Side-chain preferences of a nanobody designed against a MaoC family protein

The surface covered by this nanobody is largely helical, with hydrophobic side chains set among charged ones and bordered by strands and a loop. It belongs to the MaoC family dehydratase N-terminal domain-containing protein of Calidifontibacillus erzurumensis. All structures and binding outcomes described here are computational estimates, and none has been measured.

Target sequence: MHYSSFIGKKTETVSIIIPRNIVREYAETVGLSLDIYTDVEKAREAGYPDLVLPATYPVLFWRYVKIPWLDLNLPLIHGKQSFSYNEPLVANQTYDCFIQLTDVSEKEKGNFLLQFLTHRLVITKNGDEAATATSVLILKNEKK

Starting nanobody, 112 residues: EVQLVESGGGLVQAGGSLRLSCVASGIGQGLLLFAWYRQPPGNERDWVATILMELTYYADSVKGRFTVSRDNAKNTLYLQMNSLEPEDTATYYCWDLFSIIWGQGTLVTVSS

In silico complex, binder last:
């Protein structure tokens, strides 16, 4: 697959709401105990309208987005992951999300070709960027 | 339709090792959060370990003894359990947050 021809391509934008109970389950599942992730009253005392999504949550938005240029069932290796926030994400709020392929690079290693696919997941609220998650995905193919 | 199938449980002596597997199908995505939970006889389910991308998280009771990993090509999650204790006796479940489903579980019995 010649992924470099898709650099700059964006997915369709989807609208997403994360229910409060999903935020609680996520926090437990990653071993987080802070009250702003689990206790609505404590989150409101801290100035939020509902539970705060933990900082690593945005990568899970990938499940809502169809990516026309990439089959996620391929044996992808997850490399570098980074996050950027302009504001915290909050349960029961409507966010818009899309994914963009921002870079493709290749490296030969022994008998293999490694393709590095950089995707930027962008989360907006009311047209303003709220957060991003940048993921480097790696395909390893034997040369033929 | 999402399906999670655990396997690899059995009877093992204290101090022994066991590797559990969870095969996921119907998820459509390779970049997922997967977790192991366990339910001791007569008790509630407890969180054990989670893999999120390349990040791993462990309950205090299993740190240093259990290792979670996965093979994305096979959509399979693994739990390597070492230095097993009788308190590790439980039915072990894998969990997918997005589909909010549980597998059928695999029983691990650790004898003293």

Residues are numbered sequentially along each chain, without an antibody numbering scheme. At the outset, the binder's CDR1 loop lies against target Trp62, Arg63 and Leu72, CDR2 reaches target Val59 and His78, and CDR3 spans the helices bearing target Tyr26 and Arg63. The framework also contributes, with binder Tyr37 and Trp47 meeting target Thr29. Each variant is made from, and compared with, the best design so far, called the working design.

(1) After Q29Y, the binder is predicted to hold the target far more tightly than the starting design does. In CDR1, Gln29 rests against target Arg63 and Leu72. The tyrosine packs against target Trp62, Leu72 and Leu137, hydrogen-bonds to the backbone of Val59, and pairs its own backbone with that of Leu72. The pose shifts, bringing binder Leu32, Trp47 and Leu52 against target His78, Glu28 and Thr56, respectively, while the losses include a salt bridge between binder Asp96 and target Arg63. An aromatic ring with a polar tip appears to suit this hydrophobic patch, and Q29Y is carried forward.

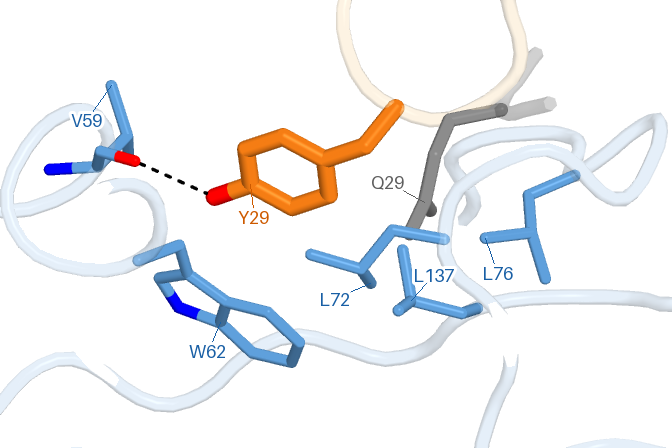
Q29Y near target Val59, Trp62, Leu72 and Leu137, with the old binder laid onto the new pose, the old side chain in gray, the new in orange and target residues in blue. Here and below, any dashes link polar atoms that lie close in one sampled model; the discussion ignores those that don't recur across predictions.

(2) After Y57N, the binder is expected to show a large loss in affinity relative to the working design. Tyr57 in CDR2 lies against target Val30, whereas with asparagine the binder cannot be placed reliably on the target. A short, polar amide is probably a poor replacement for the ring's nonpolar surface. Tyr57 stays.

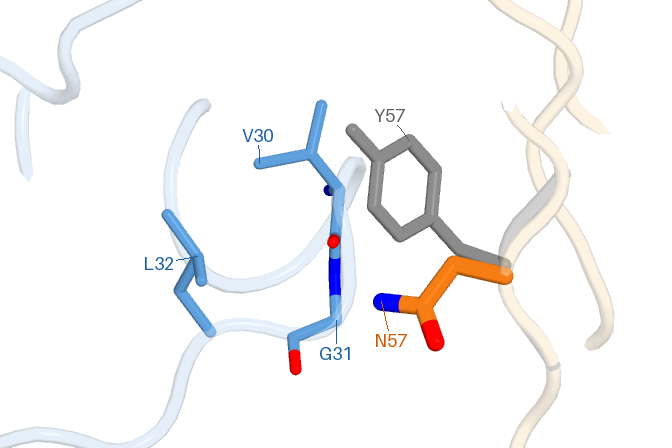
Y57N, with the variant laid onto the earlier pose, beside target Val30, Gly31 and Leu32.

(3) In the L97A variant, predicted target binding is enhanced. Leu97 in CDR3 contacts target Tyr26, while the alanine meets target Leu60. Elsewhere, binder Tyr29 gains packing and a backbone hydrogen bond with target His78, and binder Leu32 reaches target Val59, although binder Tyr29, Leu33 and Met53 give up packing with target Leu72, Leu60 and Val59, respectively. The smaller side chain may let the loops settle more favorably. L97A joins the working design.

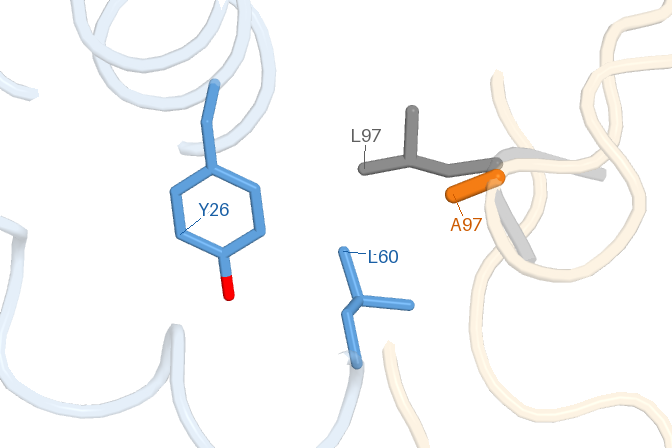
L97A beside target Tyr26 and Leu60.

(4) For the L32D variant, the computed verdict is a severely impaired binder. Leu32 in CDR1 sits against target Val59 and His78, and the aspartate variant yields no dependable binding arrangement. A likely cost is the loss of the leucine's nonpolar fit, compounded by the need to strip water from a carboxylate next to a valine. Leu32 is retained.

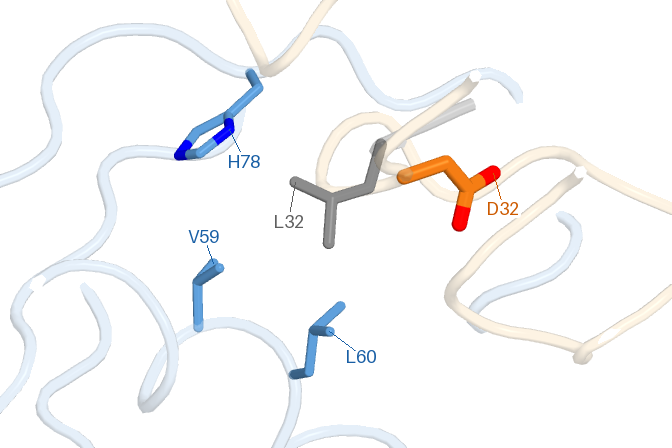
L32D with target Val59, Leu60 and His78.

(5) As a variant of the working design, F98L is modelled as a much weaker binder. Phe98 in CDR3 lies against target Trp62 and Arg63, and its backbone hydrogen-bonds to that arginine. The leucine contacts only target Leu60, and binder Tyr29 loses its backbone hydrogen bonds to target Leu72 and His78. A flat ring probably complements tryptophan and arginine better than a branched chain does, and may also help position CDR1. Phe98 remains.

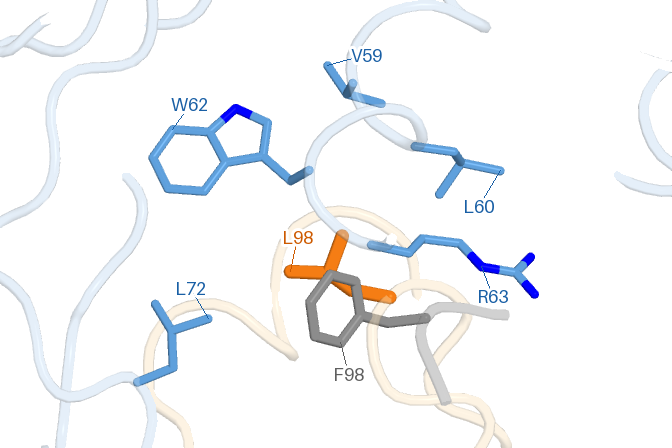
F98L among target Val59, Leu60, Trp62, Arg63 and Leu72.

(6) After I100E, the binder is predicted to hold the target far more loosely than the working design does. Ile100 in CDR3 leans on target Arg63, and the glutamate keeps that packing while adding a salt bridge to the same residue. These contacts do not explain the loss, which shows that an attractive local charge pair need not improve the interface as a whole. The substitution is set aside.

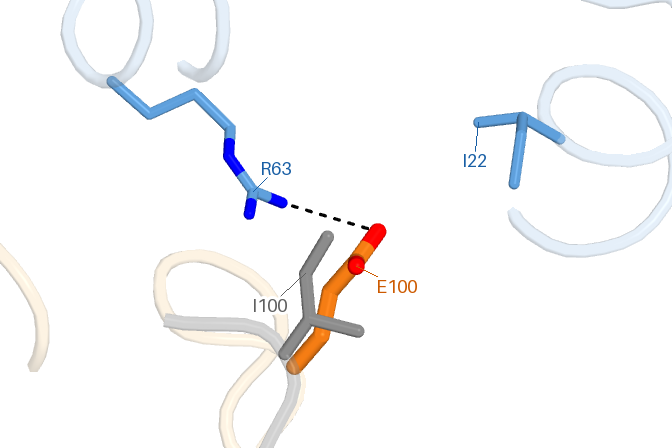
I100E near target Ile22 and Arg63.

(7) After I100R, the binder is expected to gain affinity over the working design. Like the isoleucine, the arginine packs against target Arg63, but it also forms a salt bridge with target Glu25, against which binder Trp95 now rests. Its long chain seems to preserve nonpolar contact while delivering a positive charge to the acid. Repulsion from that same acid could account for the result with glutamate. I100R is carried forward alongside Q29Y and L97A.

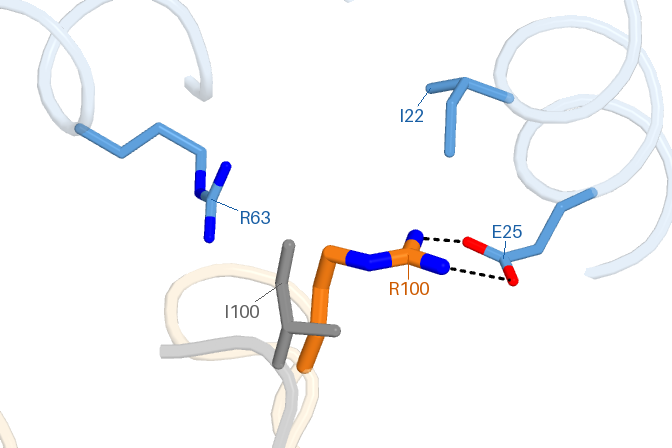
I100R with target Ile22, Glu25 and Arg63.

(8) In the L52I variant, computed target binding is diminished. Leu52 in CDR2 packs against target Thr56, whereas the isoleucine only grazes target Tyr26, Thr56 and Val59. Since the side chains are isomers, shape is the likely cause: branching nearer the backbone leaves less bulk where the target can meet it. The working design keeps Leu52.

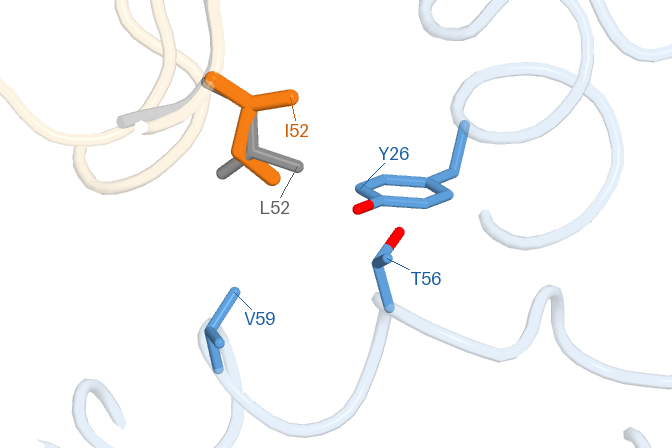
L52I beside target Tyr26, Thr56 and Val59.

(9) For the Y57M variant, the predicted verdict is a roughly equivalent binder. The methionine covers target Val30, as the CDR2 tyrosine does. Taken with the asparagine variant, this suggests that a sizeable nonpolar surface matters here more than the ring or its hydroxyl. With no clear gain, Tyr57 stays.

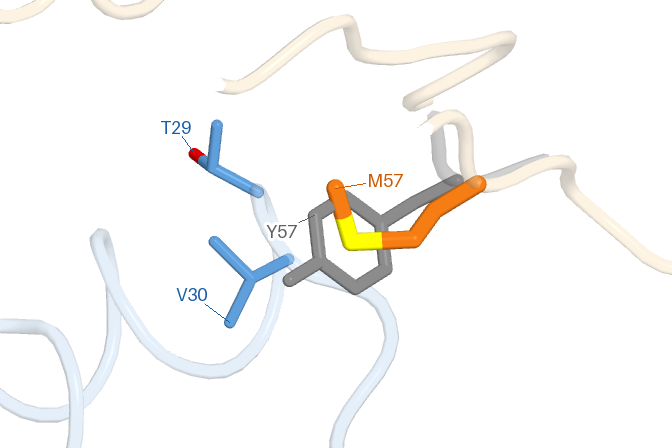
Y57M next to target Thr29 and Val30.

(10) As a variant of the working design, M53Q is modelled as an about equally effective binder. Met53 in CDR2 rests on target Gln81, while the glutamine lies against target His78 and hydrogen-bonds to the backbone of Gly79. This strand appears to accept either a nonpolar or a neutral polar partner, with the new contacts roughly offsetting the old. Met53 is retained.

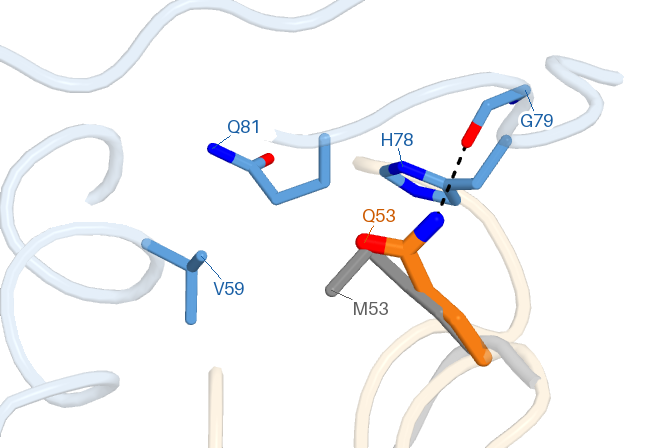
M53Q with target Val59, His78, Gly79 and Gln81.

(11) After Y29H, the binder is predicted to hold the target more loosely than the working design does. At this stage Tyr29 in CDR1 packs against target Trp62, His78 and Leu137, hydrogen-bonds to Trp62, and bonds through its backbone to Leu72 and His78. The histidine merely brushes target Leu72, Leu74 and Leu76. Its smaller, more polar ring presumably cannot occupy the hydrophobic site in the same way, and the substitution is dropped.

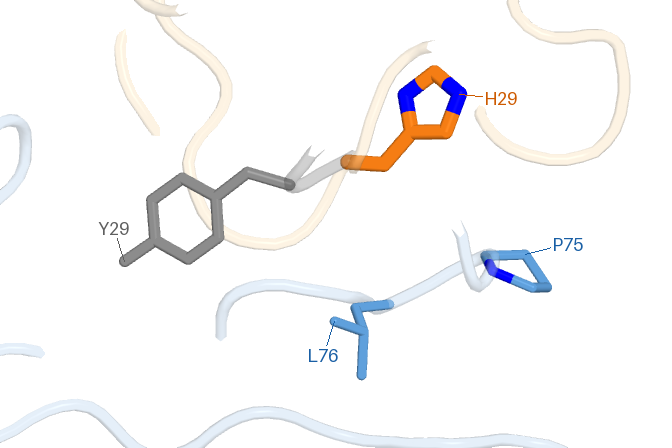
Y29H, with the old binder laid onto the new pose, near target Pro75 and Leu76.

(12) After G28A, the binder is expected to show about the same affinity as the working design. Glycine and alanine at this CDR1 position both make only marginal contact with target Leu72 and Asn73, although neighboring binder Tyr29 regains its packing with target Leu72. The rim of the interface seems to have room for a methyl group but little use for it. Gly28 stays.

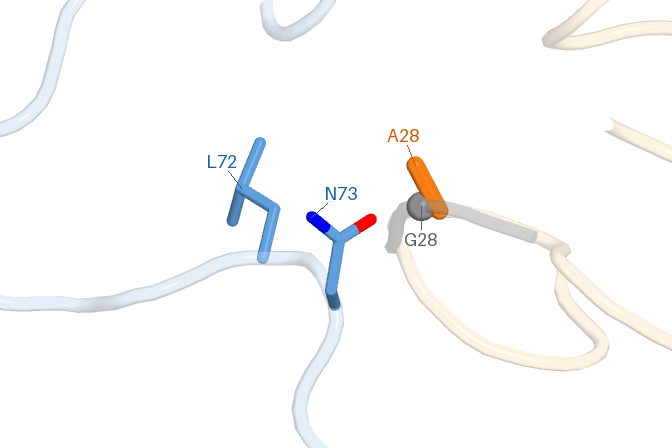
G28A beside target Leu72 and Asn73.

(13) In the L32R variant, predicted target binding is reduced. The leucine's packing against target Val59 and His78 disappears, and the arginine finds no lasting partner. Other CDR1 contacts rearrange: binder Gly30 pairs backbones with target Leu76, and binder Leu31 engages target Trp62 and His78, while binder Tyr29 loses its hold on target Trp62 and its backbone bond to Leu72. The long, charged chain probably fits poorly enough to displace the loop. Leu32 is kept.

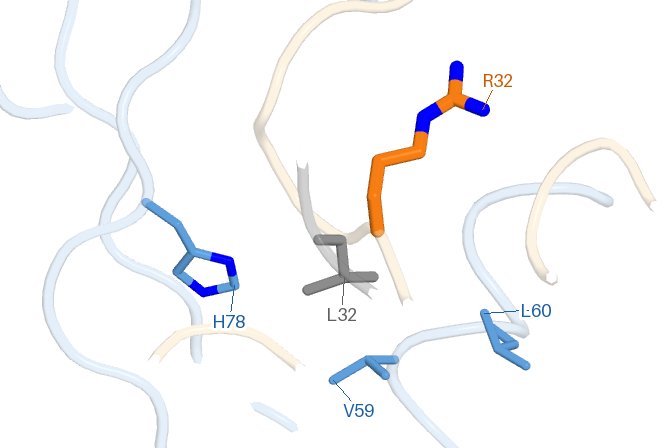
L32R near target Val59, Leu60 and His78.

(14) For the L32M variant, the computed verdict is an impaired binder. Although hydrophobic, the methionine does not reproduce the leucine's contacts with target Val59 and His78 or settle anywhere else on the target. Binder Tyr29 also loses its backbone hydrogen bond to target His78. The position seems to depend on leucine's branched shape as well as its nonpolar character, and the working design is unchanged.

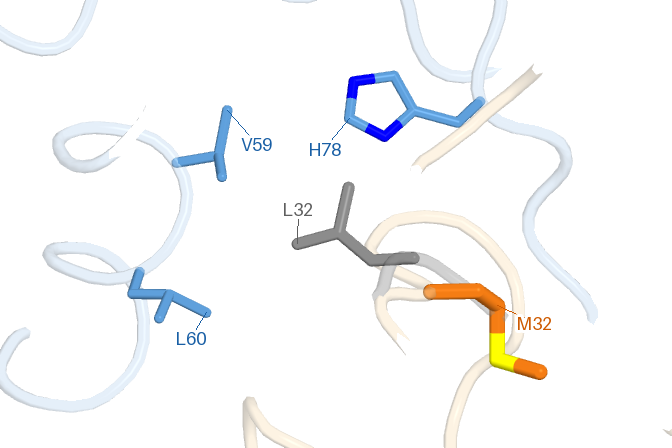
L32M beside target Val59, Leu60 and His78.

(15) As a variant of the working design, R100H is modelled as a weaker binder. Arg100 in CDR3 forms a salt bridge with target Glu25 and lies against target Arg63, whereas the histidine hydrogen-bonds to both. Being shorter and mostly uncharged at neutral pH, it probably cannot match the arginine's combination of ionic attraction and packing. Arg100 remains.

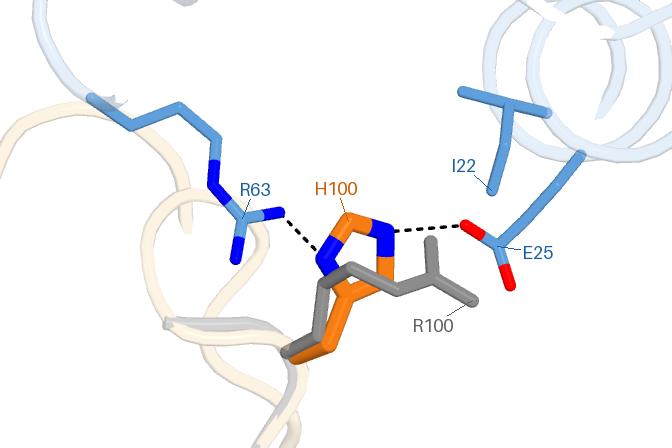
R100H with target Ile22, Glu25 and Arg63.

(16) After L32G, the binder is predicted to hold the target much more loosely than the working design does. Where the leucine packs against target Val59 and His78, the glycine scarcely reaches His78. Binder Tyr29 loses its contacts with target Trp62 and its backbone bond to His78, and new packing by binder Leu31 on target Trp62 and binder Arg100 on target Ile22 does not compensate. Removing the side chain likely leaves a gap and makes CDR1 more flexible. Leu32 stays.

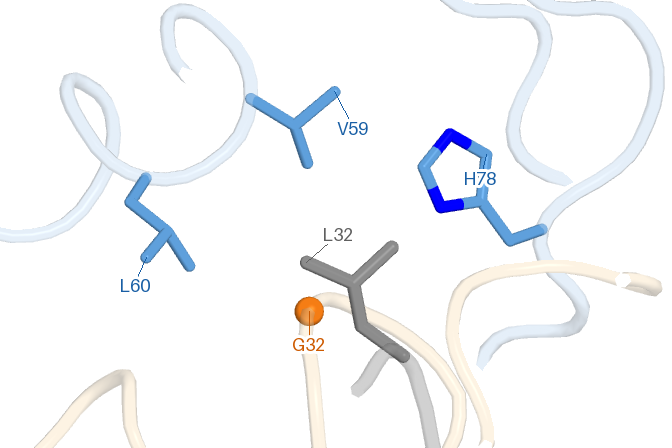
L32G next to target Val59, Leu60 and His78.

(17) After Y57R, the binder is expected to show a large drop in affinity from the working design. The arginine preserves the CDR2 tyrosine's packing against target Val30 and adds a hydrogen bond to that residue's backbone, while binder Ala97 loses touch with target Leu60. The contacts alone do not account for so large a loss, though the cost of placing a charge against a nonpolar residue may contribute. Tyr57 is retained.

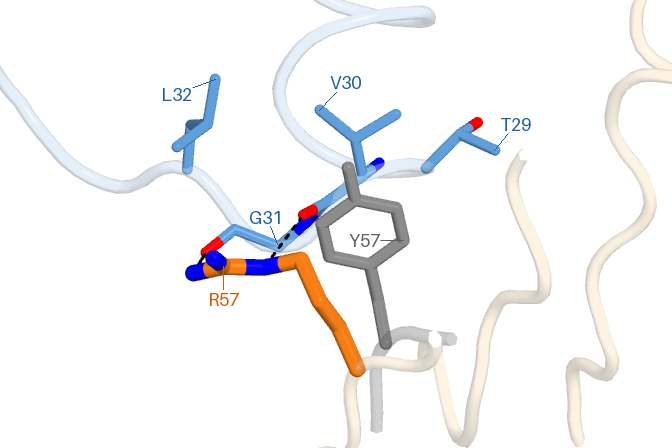
Y57R beside target Thr29, Val30, Gly31 and Leu32.

(18) In the Y29F variant, computed target binding is diminished. The phenylalanine keeps the tyrosine's packing against target Trp62, His78 and Leu137 and its backbone pairing with Leu72, and adds packing against Val59 and Leu72. However, the hydrogen bonds to target Trp62 and His78 are gone. Elsewhere, binder Trp47 gains contact with target Val30, and binder Ala97 parts from target Leu60. Only the hydroxyl has been removed, so it probably serves to anchor and orient the ring. Tyr29 stays.

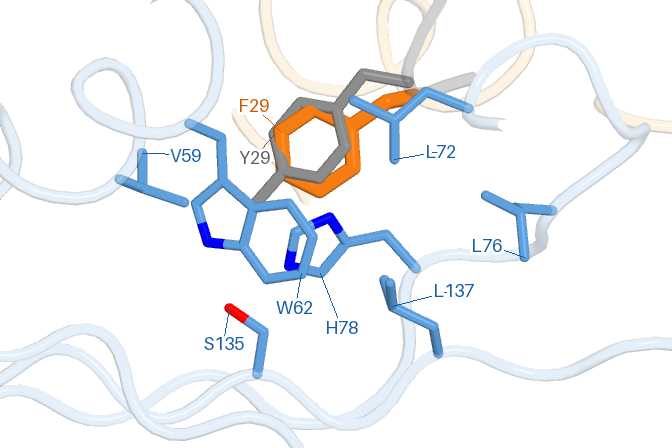
Y29F among target Val59, Trp62, Leu72, His78 and Leu137.

The best design overall carries Q29Y, L97A and I100R. It is predicted to bind far better than the starting nanobody, and its interface is modelled with confidence.

Final sequence: EVQLVESGGGLVQAGGSLRLSCVASGIGYGLLLFAWYRQPPGNERDWVATILMELTYYADSVKGRFTVSRDNAKNTLYLQMNSLEPEDTATYYCWDAFSRIWGQGTLVTVSS

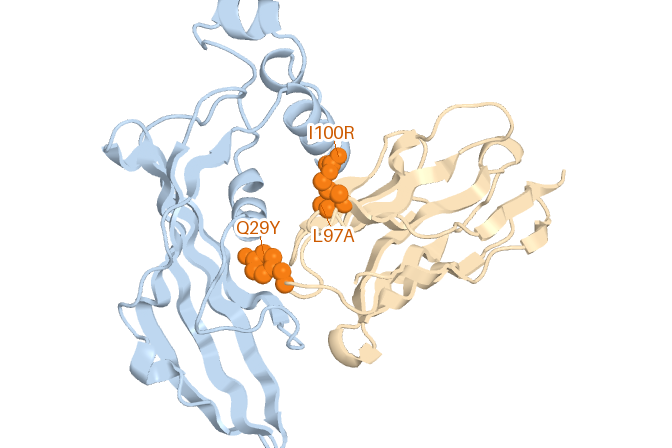
The whole final complex, with the target in pale blue, the binder in pale orange and the side chains changed by Q29Y, L97A and I100R as orange spheres.

The predictions favor a binder that places aromatic side chains around target Trp62: tyrosine at binder position 29, where both ring and hydroxyl appear to count, and phenylalanine at 98. They favor leucine at binder positions 32 and 52, fitted against target Val59 and His78 and against target Thr56, respectively. Alanine is preferred to leucine at binder position 97, arginine at 100 pairs with target Glu25, and either tyrosine or methionine at 57 covers target Val30. Binder Tyr37, Trp47 and Thr50 hydrogen-bond to target Thr29 in both the starting and final designs, although no variant tests them, while binder positions 28 and 53 tolerate the substitutions tried.

On the binder, the predictions disfavor charge or loss of the side chain at position 32, asparagine or arginine at 57, leucine at 98, and histidine or especially an acid at 100. Even the conservative substitutions L32M, L52I and Y29F lower predicted binding, and an added salt bridge or hydrogen bond is no assurance of a gain. This surface appears to reward closely fitted nonpolar side chains, with polar groups only where their wider surroundings suit them.